Fitting a nanobody to the β-sheet of a polyketide cyclase

An exposed β-sheet poses an awkward chemical problem: its small nonpolar side chains lie among charged ones, which are costly to take out of water. The site considered here, on a polyketide cyclase from Phytoactinopolyspora, mixed valine, alanine and glycine with arginine, glutamate and aspartate. All structures and effects on binding were computed rather than measured.

Target sequence: MRSRAFRLRTRWLIDDERQRCWEFLTAPGQRWRDWWPRLQEIHVDRADDLVGSEARCVWRSPIGYRVRTDLKLVDVVAEKRVELSVRGDVTGGAVVEFAAGSSGGTLIDVALELTPAARWMRLTTPVLRPLFMFGHRVVMRGGERGMNAVLVGRRAVD

Starting nanobody: EVQLQASGGGLVQAGGSLRLSCAASGSRILRISWAWYRQSPGKERELVAKSRFGNTDYADSVKGRFTISNDAAKNTVDLQMNSLKPEDTAVYYCNAGVWNLWVPDPDPDDVWGQGTQVTVSS

Here is the predicted structure of the unmutated complex.
Amino acid sequence: MRSRAFRLRTRWLIDDERQRCWEFLTAPGQRWRDWWPRLQEIHVDRADDLVGSEARCVWRSPIGYRVRTDLKLVDVVAEKRVELSVRGDVTGGAVVEFAAGSSGGTLIDVALELTPAARWMRLTTPVLRPLFMFGHRVVMRGGERGMNAVLVGRRAVD
Amino acid sequence: EVQLQASGGGLVQAGGSLRLSCAASGSRILRISWAWYRQSPGKERELVAKSRFGNTDYADSVKGRFTISNDAAKNTVDLQMNSLKPEDTAVYYCNAGVWNLWVPDPDPDDVWGQGTQVTVSS
């Protein structure tokens, strides 16, 4: 039986300007683990013009399982859109879009289409699909909250 | 809503080249793929090339001769067709796979452009 793809949408509301959000997420030497709680490991190989940049990540779910993802930037429109390919325990891709929100904030929409690739995931997904979807939601909420906390904190000190 | 506009078709001698282009317009869409299809007289529409998340796939009959590429800044996709043969004569259609951000758990929709005629003379 083939594993059905996960088609997941997340919207972050970030309390800062779109340009600053972009600069934060694309900053050279960004310390991702300082603010993204479920990101256990990350190794970034940044390309000069961003396209072709890679990140090898290990994500820790709220119940303890780990998901390895190898991300590659395949297309970039500055301050507007990023497209990623994903390999590892899951395969597929992601699109990230940035838009101005009301009241001067930023909307960051993340759409993922991911298929289980690791044997343990493929074999368990028919039963554990809701758990995997819940874990994803927790990871993404942590990122939203962490990014907000950093950006708001910088403005409060300044 | 999304609209696709294709251009670049025409008449070319065998062995020649053409470049097709397709531009998407409209707001607030999440495009996840581009594709080119073609339809010869009396035949069903067939996939020629597809691009999705940085992966490309080609029909066997065009591998090595055709190249799909996109420009995310211009929101366009191109099909470079080299070493054209009379059998490549067809109406070519661009296609975009899109998600509607306002629908929970979306299935991708296909959006089609109008066809552009390519004719390869012997």

Residues were numbered sequentially along each chain, without an antibody scheme. The starting nanobody, 122 residues long, could not be placed reliably on the target. Each trial was made from, and compared with, the best design so far, called the working design.

Trial 1. In the modelled complex, the R52K variant bound far more favorably than the starting design. The nanobody now took a defined position, with K52 in CDR2 forming a salt bridge to target E113. Since both side chains are positive, lysine's smaller charged group may simply have fitted better. This variant became the working design.

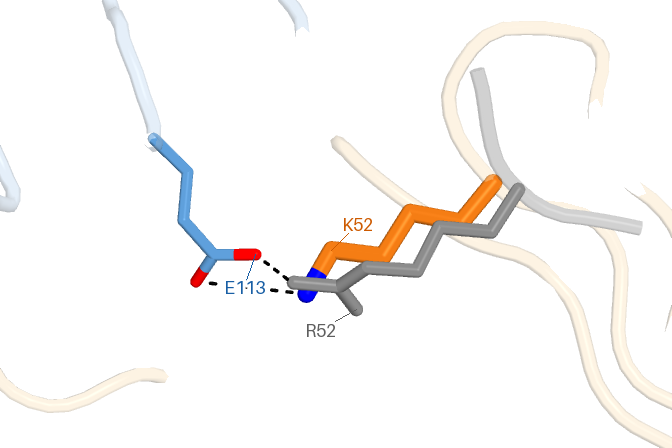
R52K, with the old side chain in gray, the new one in orange and target E113 in blue. In every panel, a dashed line is a polar contact in that particular model; the text counts only contacts that most of the models share.

Trial 2. Between the working design and the P106G variant, neither was predicted to be the better binder. P106 in CDR3 had only grazed target R7, and glycine made no lasting contact. Binder P108 also left R7, apparently at little cost. The working design stayed as it was.

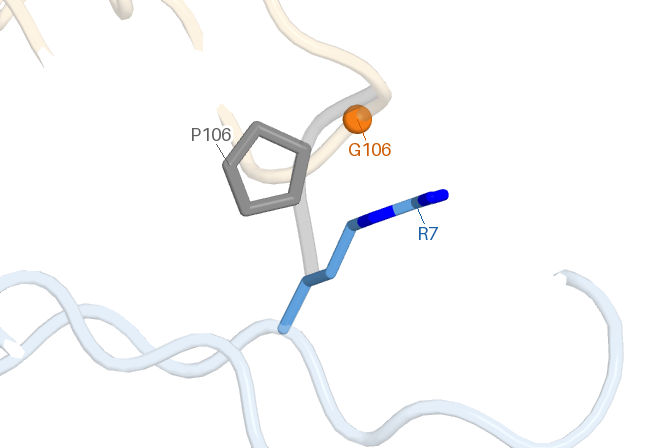
P106G beside target R7.

Trial 3. With F53G/G54L, predicted engagement with the target faded sharply. In CDR2, F53 had lain against target E83, G92, G93, A94 and E113, with a backbone hydrogen bond to E83, while G54 had brushed target V74 and E83. The variant had no dependable placement. Losing the ring, crowding its neighbor or both could have been responsible.

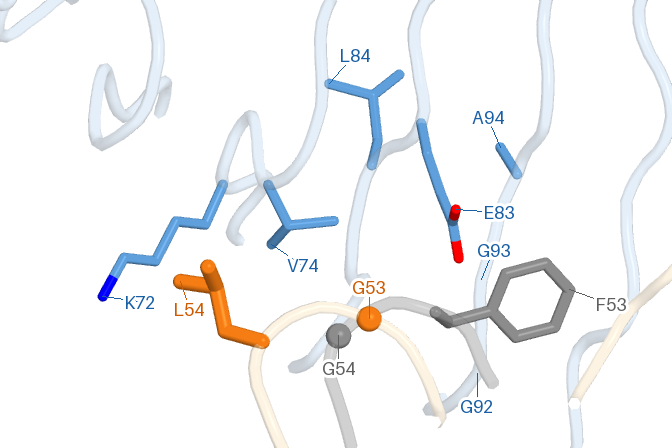
F53G/G54L among target residues including V74, E83, G93 and A94.

Trial 4. According to the prediction, L30G/F53I bound far worse than the working design. L30 in CDR1 had rested on target V95, E97 and A111. Glycine removed that side chain while isoleucine displaced the ring at binder position 53, and no clear binding mode remained. The two effects could not be separated.

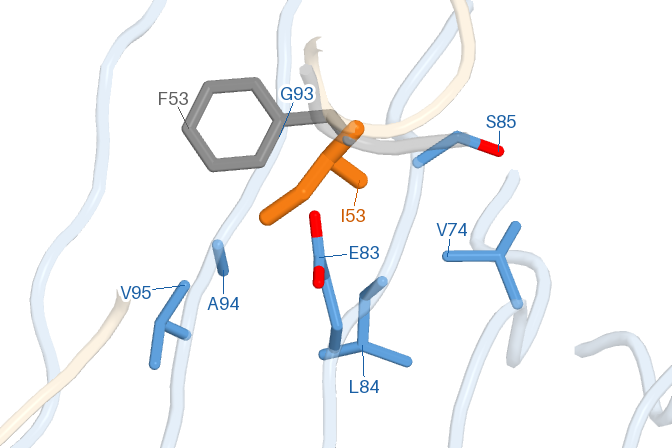
F53I, laid onto the earlier design's pose, near target E83, G93, A94 and V95.

Trial 5. L30Y marked a large regression in predicted binding. This replacement alone left the nanobody without a settled position. The space that leucine had occupied by target V95, E97 and A111 probably suited an aliphatic group better than a large, rigid phenol.

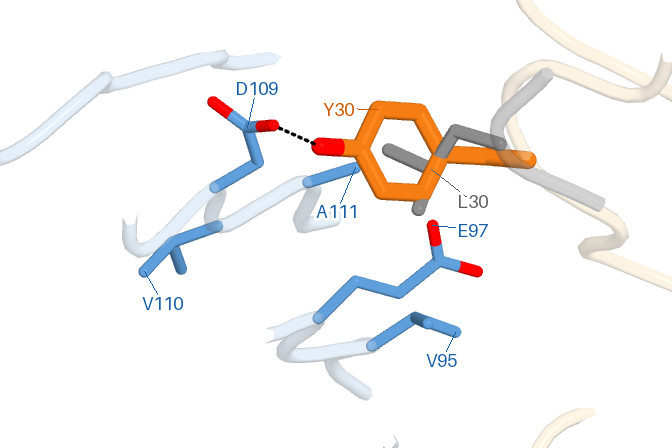
L30Y near target V95, E97, D109 and A111.

Trial 6. In the computed complex, L30I/W102R bound far more favorably than the working design. I30 kept leucine's partners and added target D109, while binder I32 settled onto target V95. In CDR3, W102 had skimmed target R9 and R11, whereas R102 found no regular partner. Binder W99 lost target L112 and E113, and binder D105 lost its salt bridge to target R129. Closer CDR1 packing may have outweighed these losses, although neither replacement was tested alone. Both were carried forward.

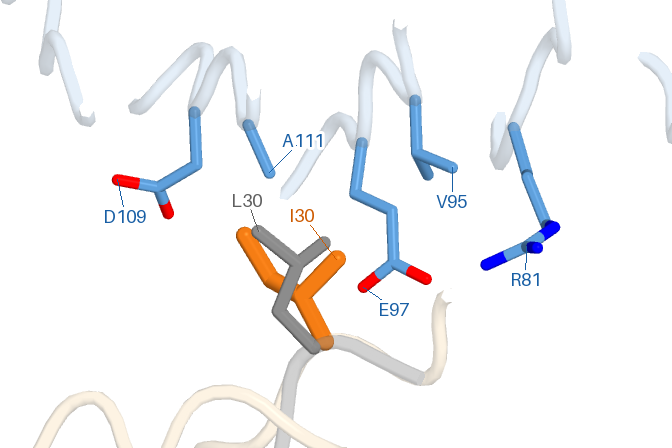
L30I near target V95, E97, D109 and A111.

Trial 7. Of the working design and the I29F/I30Y variant, the better predicted binder was the working design, by far. In CDR1, F29 lost isoleucine's faint contact with target E97. Y30 touched target E97 and hydrogen-bonded to D109, but gave up V95 and A111. Binder I32 and W99 left target V95 and L8, respectively, although binder P106 gained target R9. Together with trial 5, this suggested that tyrosine fitted the nonpolar patch poorly.

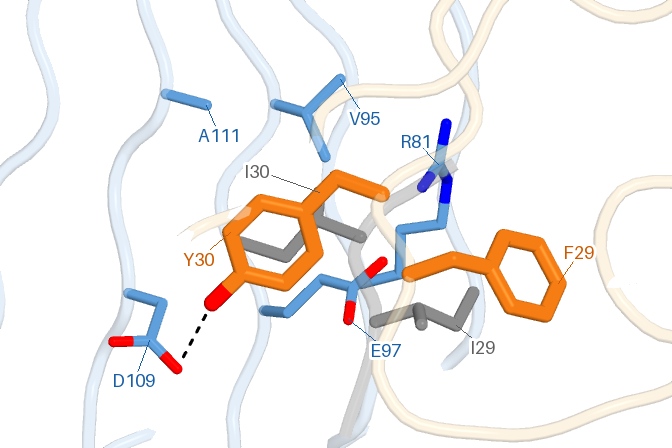
I29F/I30Y with target R81, V95, E97, D109 and A111.

Trial 8. With P106E, predicted engagement remained about steady. Glutamate came near target R7 and R129 but scarcely touched either, so the opposite charges yielded no salt bridge. The replacement was not kept.

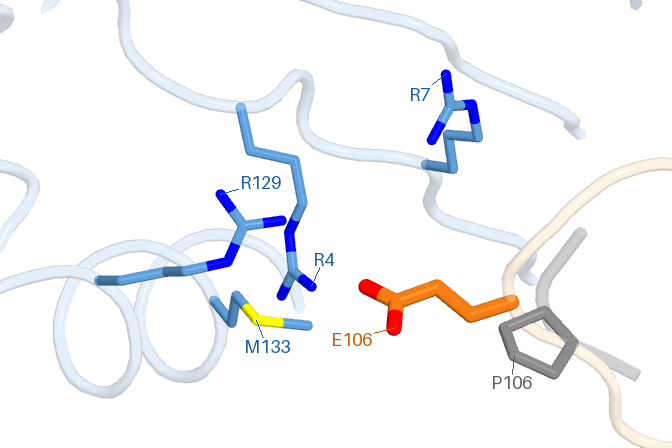
P106E with target R4, R7, R129 and M133.

Trial 9. The prediction had R31P binding worse than the working design. R31 in CDR1 had made a backbone hydrogen bond to target R81, despite their like charges. Proline, which restricts the backbone and lacks an amide hydrogen, lost that bond. Binder I30, I32 and N70 also lost target A111, V95 and D75, respectively, and binder K52 approached the positive target R7. New hydrogen bonds from binder A72 and N75 to target R81 apparently did not compensate.

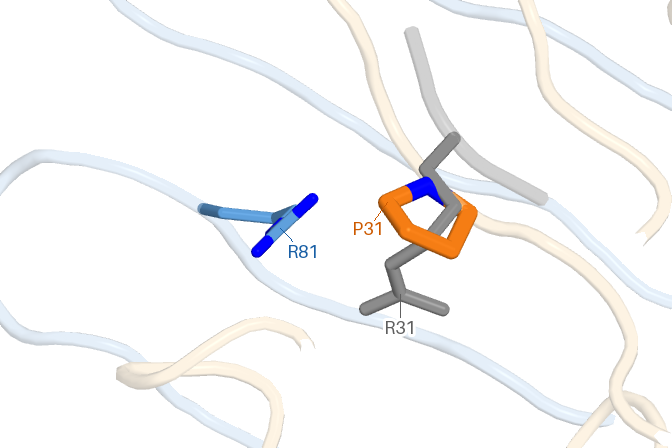
R31P beside target R81.

Trial 10. I29K/K52L was a large step back in computed binding, and the complex became uncertain. Leucine could not reproduce the salt bridge from K52 to target E113. That loss seemed the likelier cause, since I29 had hardly touched target E97, but the lysine at binder position 29 could also have contributed.

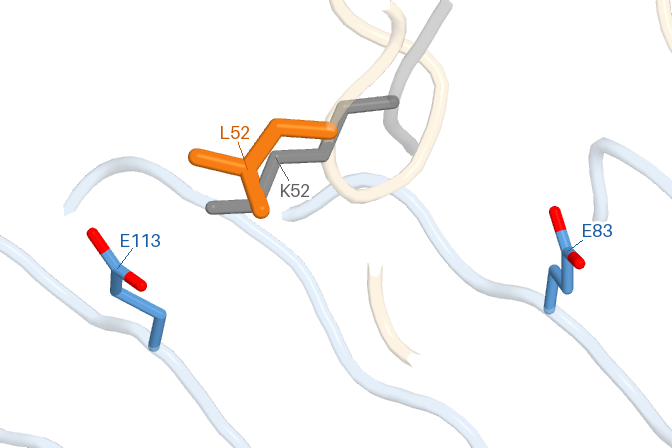
K52L near target E83 and E113.

Trial 11. As modelled, I32M/F53I bound far less favorably than the working design. I32 in CDR1 had packed against target V95, next to the patch covered by binder F53, and the variant had no reliable binding mode. Both new residues were hydrophobic, suggesting that shape mattered at one or both positions.

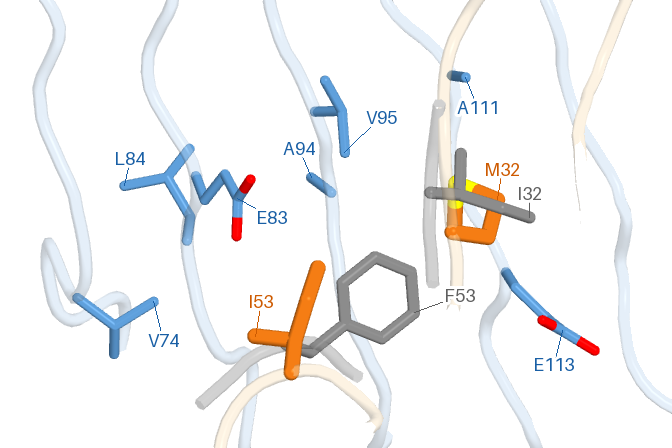
I32M/F53I near target E83, A94, V95 and E113.

Trial 12. Between R28G/F53L and the working design, the prediction strongly preferred the working design. The variant could not be positioned with confidence. R28 in CDR1 had held no persistent contact, so suspicion fell on the missing F53 ring, although glycine could also have loosened CDR1.

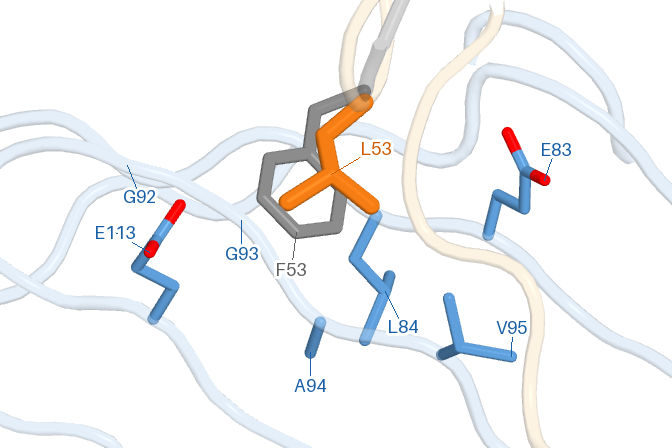
F53L near target E83, G92, G93, A94 and E113.

Trial 13. With F53I/V103P, modelled engagement fell steeply, and no convincing complex emerged. V103 in CDR3 had made a backbone hydrogen bond to target R9. Proline may have disrupted that pairing, adding to any cost of removing the aromatic ring from CDR2.

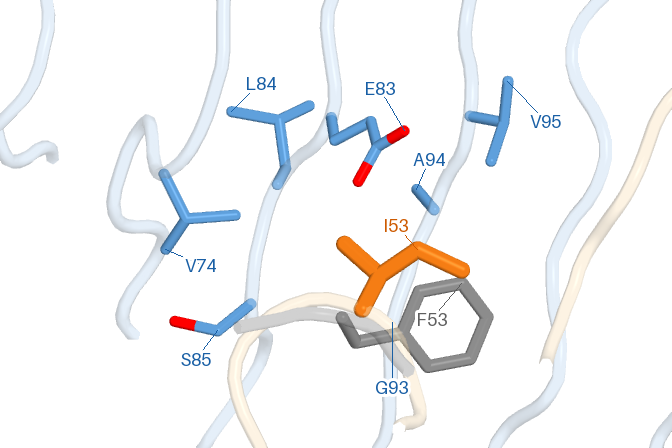
F53I near target E83, G93, A94 and V95.

Trial 14. According to the prediction, I29F/P106G bound better than the working design. F29 only brushed target E97, as isoleucine had, and G106 lost proline's slight contact with target R7, so their own contacts did not explain the gain. Elsewhere, binder P104 gained a backbone hydrogen bond to target R9, while binder W99 left target L8. Glycine may have let CDR3 adjust, but P106G alone had been neutral in an earlier design, so the credit stayed with the pair. Both were carried forward.

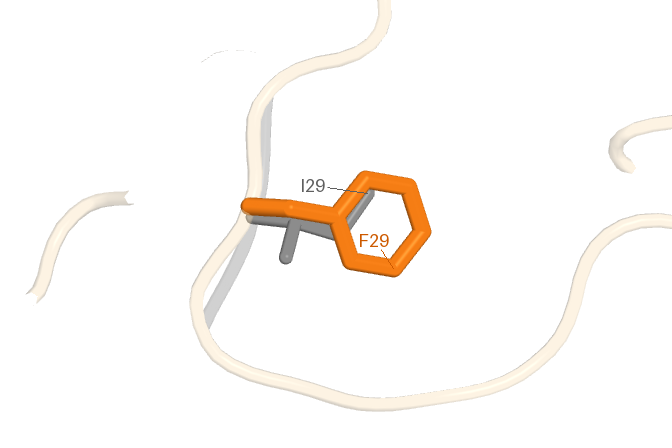
I29F, with no target residue close enough to be drawn.

Trial 15. G54T brought a large regression in predicted binding. Threonine packed against target V74, which glycine had merely grazed, and binder W99 regained target L8. However, binder I32 left target V95, and N70 in the nanobody framework lost its hydrogen bond to target D75. A side chain here may have shifted the nanobody or strained a turn suited to glycine.

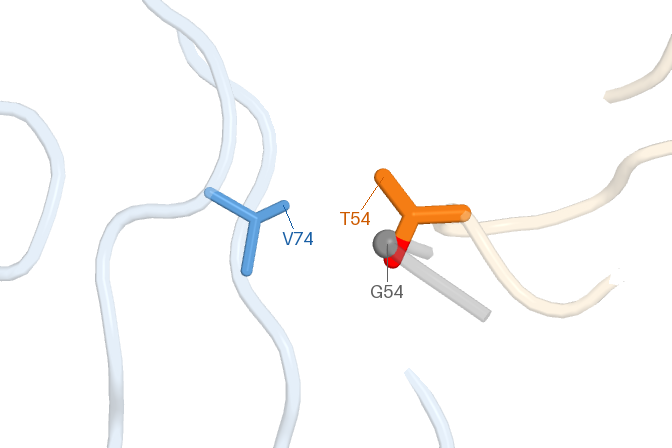
G54T beside target V74.

Trial 16. In the modelled complex, F53L/G54T bound far less favorably than the working design. L53 touched target E83, G93, A94 and V95, but lost G92, E113 and the backbone bond to E83. T54 met target S85, and binder R31 gained a salt bridge to target E83. Binder I32 and N70 lost the same contacts as in trial 15, so threonine alone might have explained the decline.

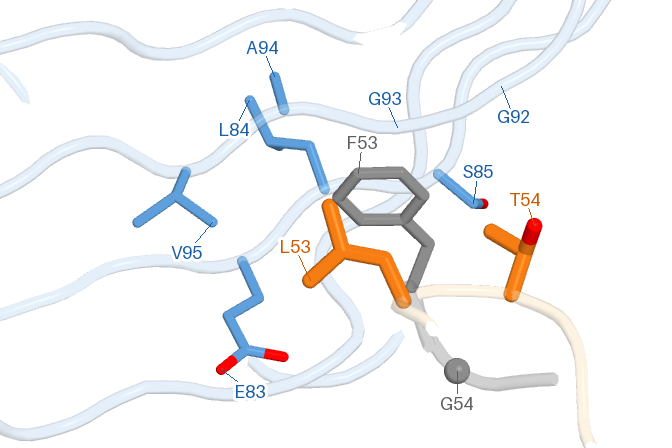
F53L/G54T near target E83, S85, G93, A94 and V95.

Trial 17. Of the working design and I30N/R31Y, the working design was much the better predicted binder. Y31 kept the backbone bond to target R81 and removed the like-charge pairing, but N30 retained only target E97, losing V95, D109 and A111. Binder R28 gained a salt bridge to target D109 while approaching the positive target R11. Lost nonpolar packing at position 30 was a plausible cause, though it was not isolated.

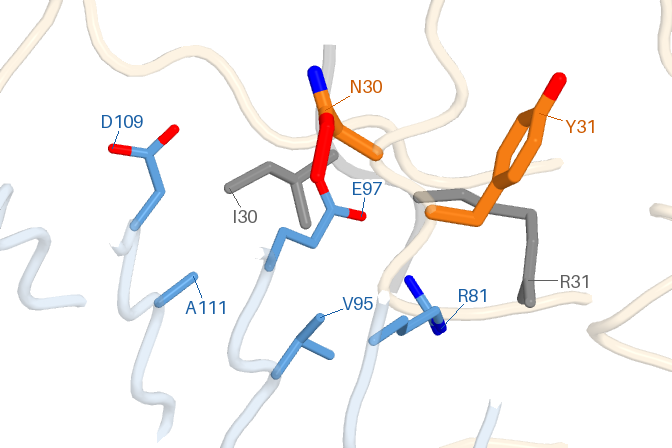
I30N/R31Y with target R81, V95, E97, D109 and A111.

The best design overall came from trial 14 and carried I29F/L30I/R52K/W102R/P106G. It had a confidently modelled interface and was predicted to bind far better than the starting nanobody.

Final sequence: EVQLQASGGGLVQAGGSLRLSCAASGSRFIRISWAWYRQSPGKERELVAKSKFGNTDYADSVKGRFTISNDAAKNTVDLQMNSLKPEDTAVYYCNAGVWNLRVPDGDPDDVWGQGTQVTVSS

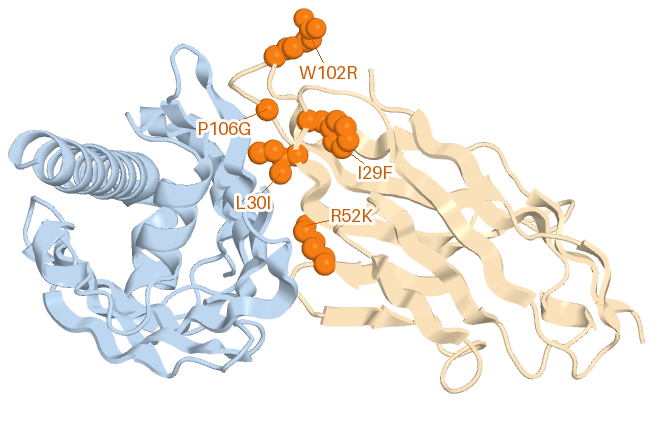
The final complex, with the target in pale blue, the binder in pale orange and the side chains that differ from the start as orange spheres.

For this target, the predictions favored a CDR2 with lysine at 52 to pair with target E113, phenylalanine at 53 to cover target G92, G93 and A94, and glycine at 54. A flat ring plausibly suited that shallow patch, although F53 was never replaced alone. In CDR1, they favored branched aliphatic residues at 30 and 32 over target V95, and a backbone at 31 able to hydrogen-bond to target R81. CDR3 held target R7 and R9 through packing by W99 and P108 and backbone bonds from N100, V103 and P104 to R9, while framework N70 and A73 met target D75 and V77. The predictions argued against tyrosine at binder position 30, proline at 31 and threonine at 54 and, less directly, against glycine or asparagine at 30, an uncharged residue at 52 and a nonaromatic one at 53.